A helical minibinder against a PpSP15-like protein

The target was a PpSP15-like protein from the sand fly Sergentomyia schwetzi, with the sequence: MKSLHIFILFALFMLGAAKKSGKLTPADKCRENIKTPQDEQCIGYCEYVHYKMISKDFKLETRHINQYKNVLVKYNGIDKAKANELLQLIKSCASKLKITKDMNRNDKCKQVTKYYQCIVVDSNLLEYDRYAQAMIAYDATIKLKP

The starting design was a 79-residue minibinder: MSLKEKLEKRIENFIKLFIKLVEIFLDFVKKVEENGGEVSEEEIEEFMKKFGEALQLFVYSFRHLIFLIRLFLEEEKEQ

Backbone model:
């Protein structure tokens, strides 16, 4: 059956294409050694650190908040006219984080995931496809060594 | 809009991205068949670029859908 052969070829092509270029960008580096659900909790944090959108000690400083806004504007994730509105959204979401030194790493990473949710999921300011394309484009500019 | 409704929209978008990949692939296969198996290097490069860009968005959408599902499940446990 020709339809089955085409489906099989499509599936094999997808598997081959998906494996190719994973290890050089933050998105791929942060997923290199995921073995447990606890490891998955921190993927977002790991990416934000490499994007300079949060510090390694889970601190959100003005430079990190500005970096997030600047990247989305530069890569057309949002209209330039809405840049100030985006900046205020990111500041608001940052103020909601409850990260203390007594928290374990997984709980801190959960807070960073809630930060993502606040900015990207809960607000109506960012359209997901446009946000995703901007972040993919930015991610591709960053080359990391294993 | 509720987290459930946002999850549903993300799933719909994920499905749209998968369908787009299938469309790009089948369109290329159809062109090759209509040309008797002949396709230029430029046509192959155009296909690889279009498919690769669509695949990147599909993979990104899948990866972030997992985070959203996890958040939804945690929110229900807190209820």

The site was mostly helical. Target F10, F13 and M14 formed a hydrophobic patch against the binder's F25, M48, F51 and L55. The binder's second helix also ran past target V121, Y128, A132 and I136, and the charged target residues R31, E40 and D129 lay within reach of polar side chains. Every structure and every effect on binding described here came from computation, and none was measured. Each step mutated the best design so far, called the parent.

The E74Y variant's predicted affinity probably sank below the parent's. Binder E74, on the second helix, had only grazed target Q41 and K110. The tyrosine variant could not be placed on the target with confidence, so its contacts offered no explanation, and the mutation was dropped.

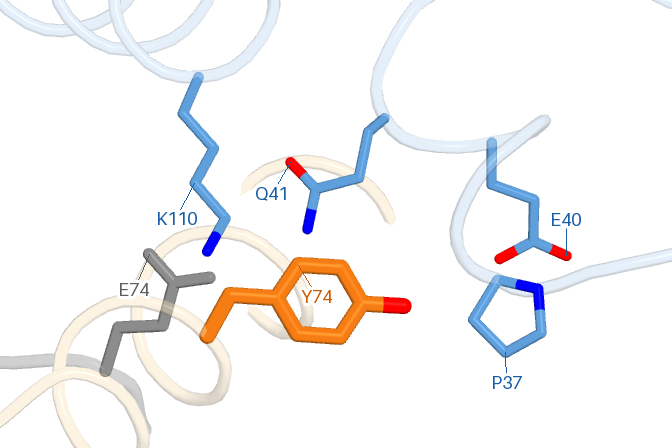
E74Y near target P37, E40, Q41 and K110, with the variant laid onto the parent's pose; in close-ups the old side chain is gray, the new one orange and the target's residues blue. Only one of the repeated predictions is pictured each time, with dashes for its possible hydrogen bonds; the description keeps to bonds found in a majority of the models.

The bottom line on I66K was greatly improved predicted binding. The isoleucine, on the second helix, had made no lasting contact, whereas the lysine formed a salt bridge with target E40, plausibly supplying a charge that this acidic spot suited. Elsewhere, binder R10 gained a salt bridge with target D129 and F67 settled against target V121, while binder K6 lost its hold on target D122. This variant became the parent.

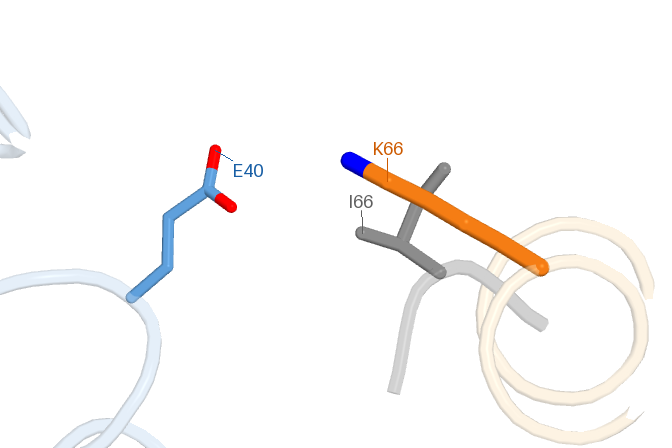
I66K with target E40.

Binding-wise, the K9R+L26H+L68A variant was predicted to be severely impaired. In the parent's first helix, K9 had no steady partner and L26 only brushed target I6, while L68 in the second helix rested on target V121. No reliable complex emerged. Shortening L68 may have removed useful hydrophobic contact, but the mutations could not be judged separately, and none was kept.

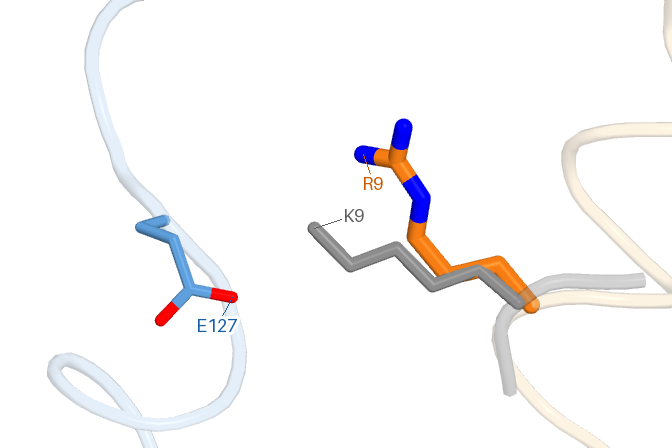
K9R near target E127, with the variant laid onto the parent's pose.

The S61H variant's computed affinity probably fell far below the parent's. Binder S61, on the second helix, had no stable contact; the histidine lay against target Y128 and hydrogen-bonded to D129. However, binder R10 and N13 both lost their bonds to D129, and F67 left target V121, although K6 regained contact with target D122. The ring seemed to displace existing interactions worth more than those it added, and the parent was retained.

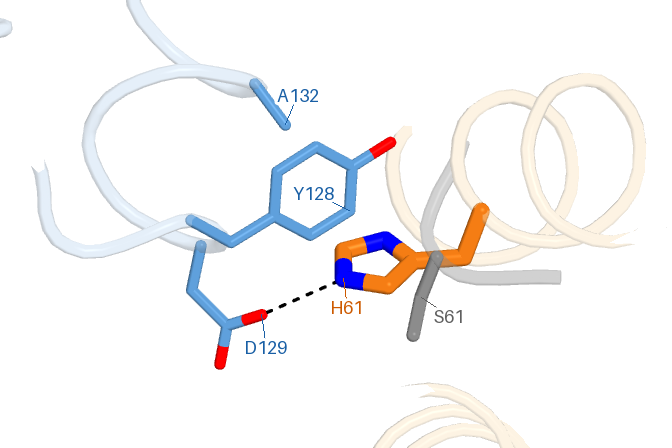
S61H with target Y128, D129 and A132.

For L26E+L55Y+F67L, the bottom line was poorer predicted binding. Binder E26 touched target I6, and Y55 kept the leucine's contact with target M14 but not with A17. Binder F67 had spanned target T113, Y116, Q117 and V121, whereas L67 scarcely reached E40 and T113. The R10 salt bridge to target D129 also disappeared. Losing the broad aromatic face was a likely cause, though it was not isolated, and the set was discarded.

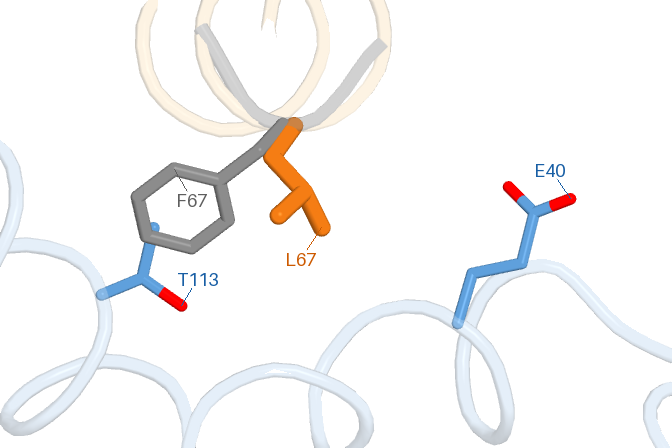
F67L with target E40 and T113, with the parent laid onto the new pose.

In binding terms, R10K+L26F+F67Q was modelled as heavily impaired. Binder R10 had lain against target Y128 while pairing with D129, and L26 had been marginal. Glutamine at 67 replaced the ring that covered the target surface from T113 to V121 with a smaller polar group. Either that or the loss of arginine's flat guanidinium could have mattered, but the variant's position was too uncertain to tell. The parent stood.

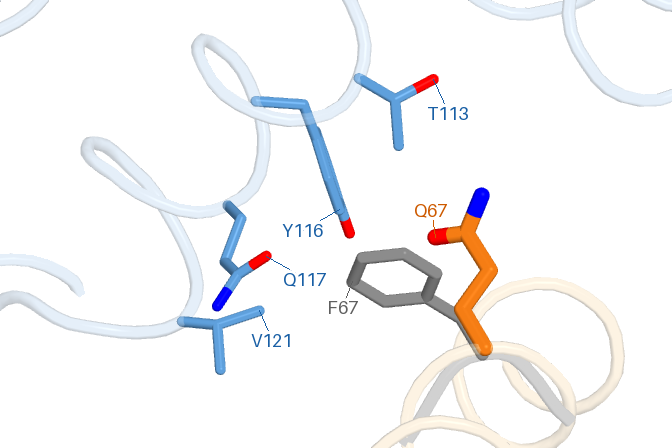
F67Q near target T113, Y116, Q117 and V121, with the variant laid onto the parent's pose.

The H64I variant's expected affinity probably dropped far below the parent's. Binder H64, on the second helix, had hydrogen-bonded to target Y116 and nestled against both Y116 and Y128. Isoleucine could not make that bond and branches close to the backbone, which may explain why no dependable complex was found. It was not kept.

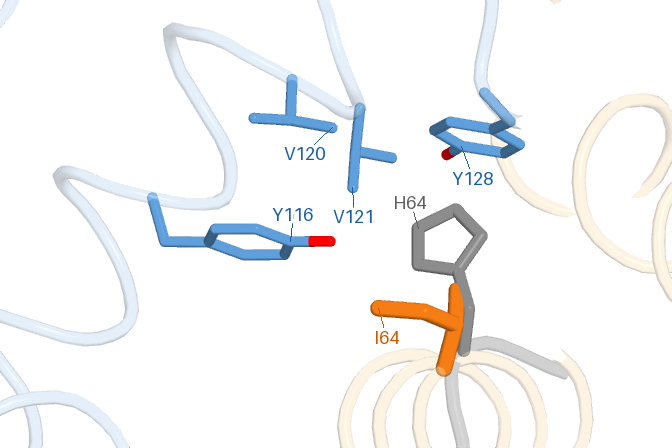
H64I with target Y116, V120, V121 and Y128.

The verdict on Y60R was much better predicted binding. Binder Y60, on the second helix, had leaned on target Y128, A132 and I136. The arginine kept contact with I136 and added a hydrogen bond involving the backbone, with target Y128 as partner. Binder K6 gained a bond to the backbone of target D122, while N13 lost its bond to target D129. A long, flexible chain with a polar tip apparently fitted better than a rigid ring, and this variant became the parent.

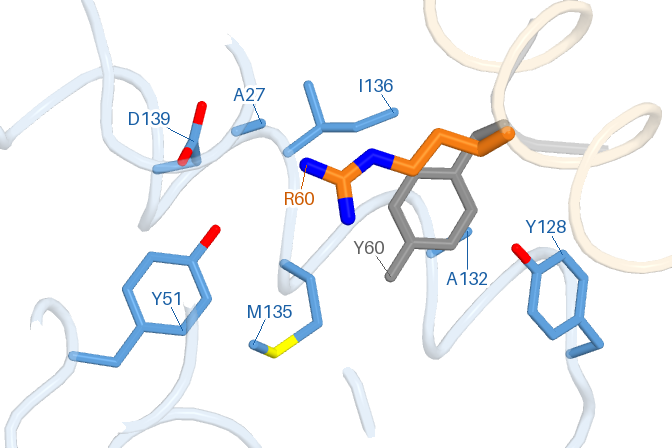
Y60R with target A27, Y51, Y128, A132, M135, I136 and D139.

Predicted binding of the E12T variant was essentially unchanged. Neither side chain at this first-helix position engaged the target consistently, so removing the charge probably had little to disturb. The parent kept E12.

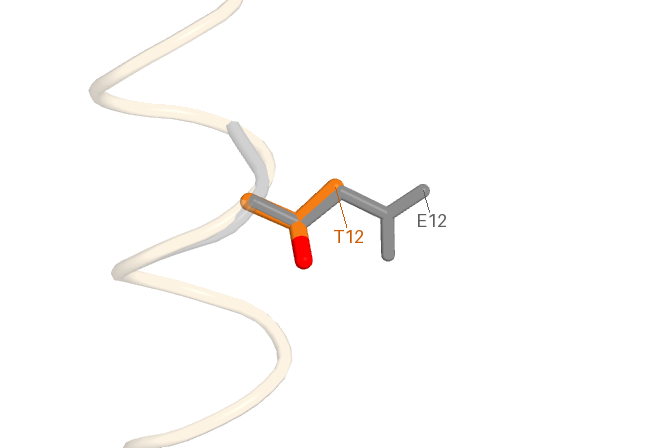
E12T, with no target residue close enough to be drawn.

The F67W variant's modelled affinity probably sank far below the parent's. Binder F67 had fitted against target T113, Y116, Q117 and V121, and with tryptophan no trustworthy arrangement was found. The larger indole may have overfilled the space, suggesting that aromatic character alone was insufficient. Phenylalanine stayed.

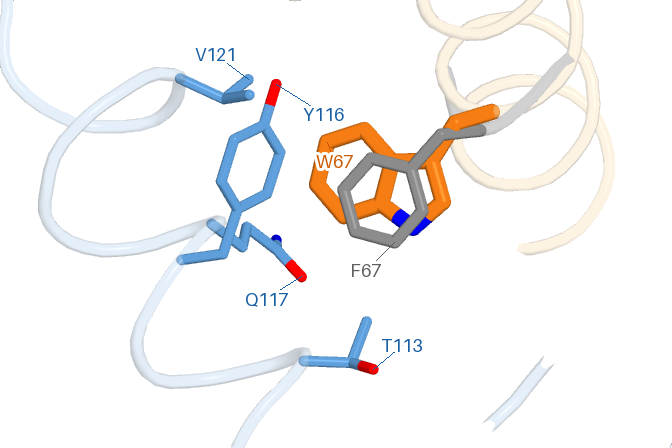
F67W with target T113, Y116, Q117 and V121.

The bottom line on L55I was that predicted binding was about the same. Binder L55, on the second helix, had touched target M14 and A17, and isoleucine retained only M14. The A17 contact therefore seemed dispensable, but with nothing gained the mutation was set aside.

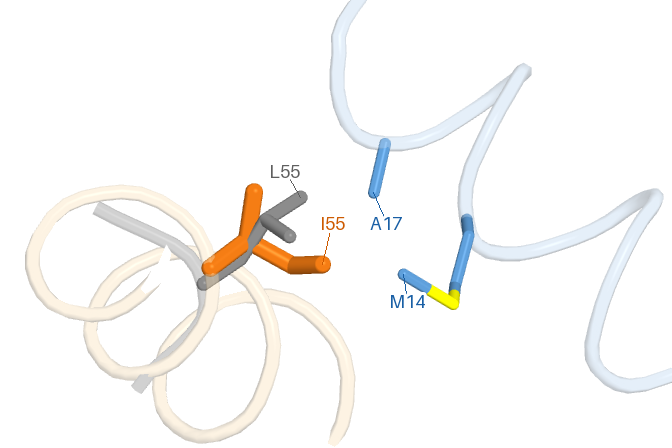
L55I with target M14 and A17.

Binding-wise, the L55K+S61H+H64Q variant was computed to be improved. Binder K55 still lay along target M14 and now hydrogen-bonded to the backbone of F13 and M14. Binder H61 contacted target Y128 and D129, hydrogen-bonding to the latter, while R10 lost its salt bridge there. Binder Q64 preserved the bond to target Y116 and the contact with Y128. S61H had been costly alone in an earlier parent, so the neighboring Q64 or R60 may have helped accommodate it. No single mutation could be credited, and all three passed into the new parent.

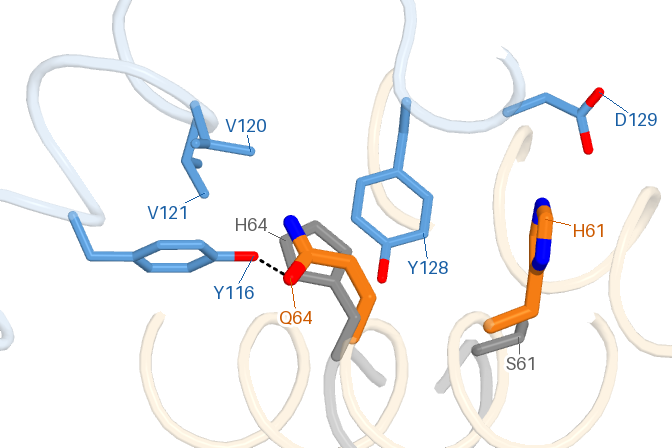
H64Q and S61H with target Y116, V120, V121, Y128 and D129.

The reversion R60Y probably left predicted affinity far below the parent's. Tyrosine touched target A132 and I136, as arginine had, but lacked the backbone hydrogen bond with Y128. Binder K6, H61 and F67 also lost contacts, while N13 and K66 regained theirs with target D129 and E40. Arginine had now prevailed in two backgrounds, which supported a role for its polar bond, and it was retained.

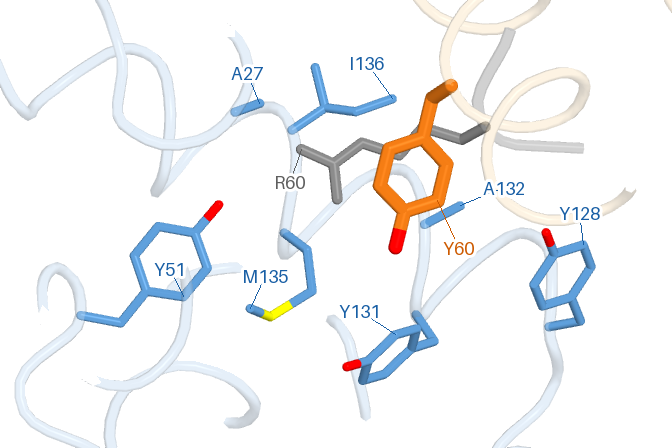
R60Y with target A27, Y51, Y128, Y131, A132, M135 and I136.

For L26F, the bottom line was no real change in predicted binding. The phenylalanine met target I6, which leucine had hardly reached, and binder V29 joined it. Extra contact at this edge apparently added little, and the mutation was not adopted. Its neutrality here hinted that R10K or F67Q had caused the earlier loss when combined with it.

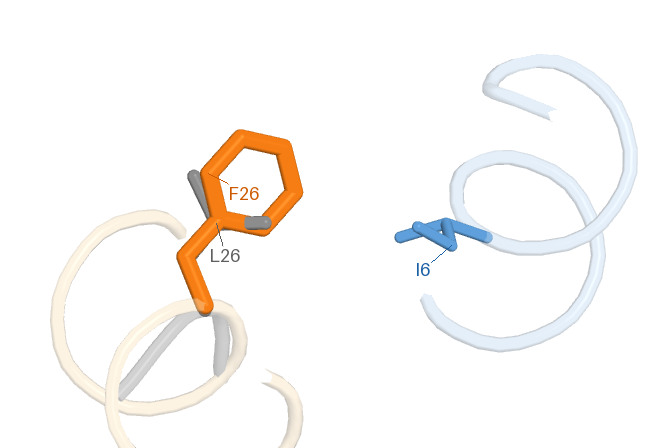
L26F with target I6.

In binding terms, R63Q was modelled as roughly unchanged. Binder R63, on the second helix, had placed its positive charge beside target R31, and glutamine replaced that pairing with a hydrogen bond. Binder K9 gained a salt bridge with target E127, and R10 and N13 bonded to target D129, but K6, L57 and H61 lost contacts. The gains and losses may have cancelled, and the parent remained.

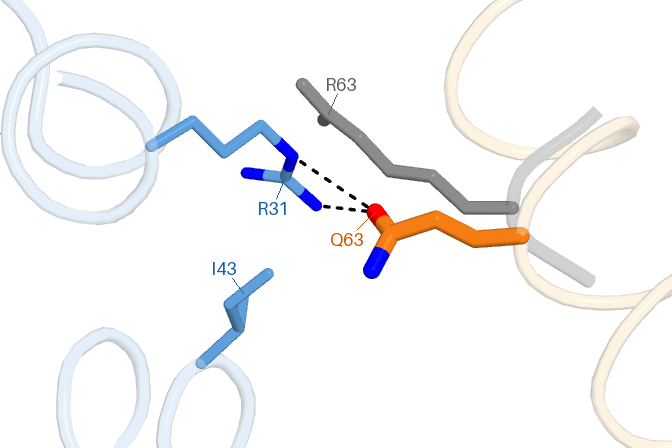
R63Q with target R31 and I43.

The Q64T variant's computed affinity probably fell far below the parent's. Binder Q64 had hydrogen-bonded to target Y116 and rested against Y128; the threonine variant yielded no credible complex. Although polar, threonine is short and branched like isoleucine, so this position appeared to need reach as well as a bonding group. Glutamine was kept.

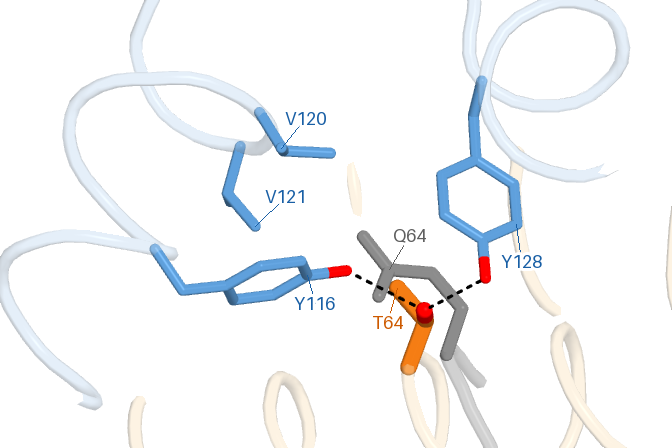
Q64T with target Y116, V120, V121 and Y128.

The bottom line on F18W was predicted binding about level with the parent's. Both rings at this first-helix position lay against target F10, and the larger one found no new partner, so the extra bulk seemed tolerated but unproductive. It was not carried forward.

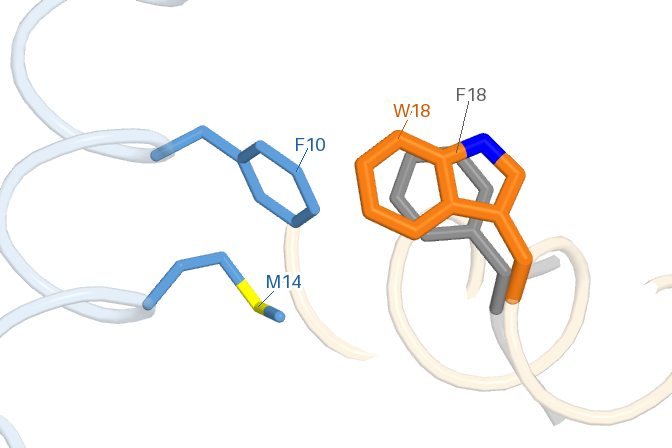
F18W with target F10 and M14.

The best design overall carried L55K+Y60R+S61H+H64Q+I66K. Its modelled interface was confident, and its predicted binding was far better than the starting design's. Its sequence was: MSLKEKLEKRIENFIKLFIKLVEIFLDFVKKVEENGGEVSEEEIEEFMKKFGEAKQLFVRHFRQLKFLIRLFLEEEKEQ

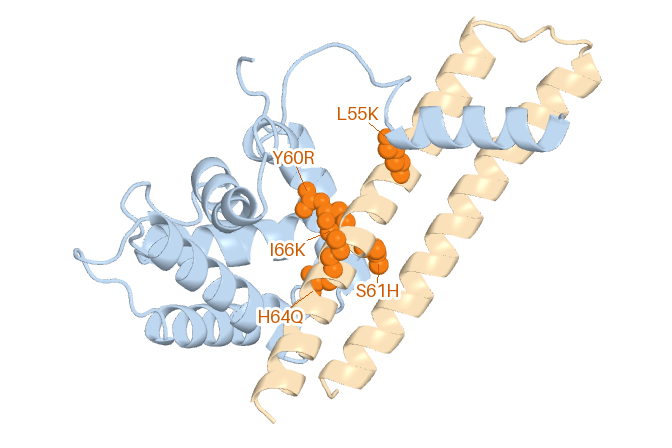
The whole final complex, with the target pale blue, the binder pale orange and the side chains that differ from the start as orange spheres.

The predictions favored a binder that covered target F10, F13 and M14 with hydrophobic side chains, here F18, L21, F25 and F51 among others, although added bulk at 18 or 26 brought no benefit. Along the second helix they favored arginine at 60 beside target Y128 and I136, a polar residue at 64 long enough to bond with target Y116, and phenylalanine at 67 against target T113, Y116, Q117 and V121. Positive charge near target E40 was also favored: K66 brought a large predicted gain, though only R70 held a salt bridge there in the final model. K55 and H61 were supported only in combination with Q64. The changes to avoid were tyrosine at 60 or 74, short branched residues at 64, tryptophan and probably smaller side chains at 67, and histidine at 61 without its accompanying mutations.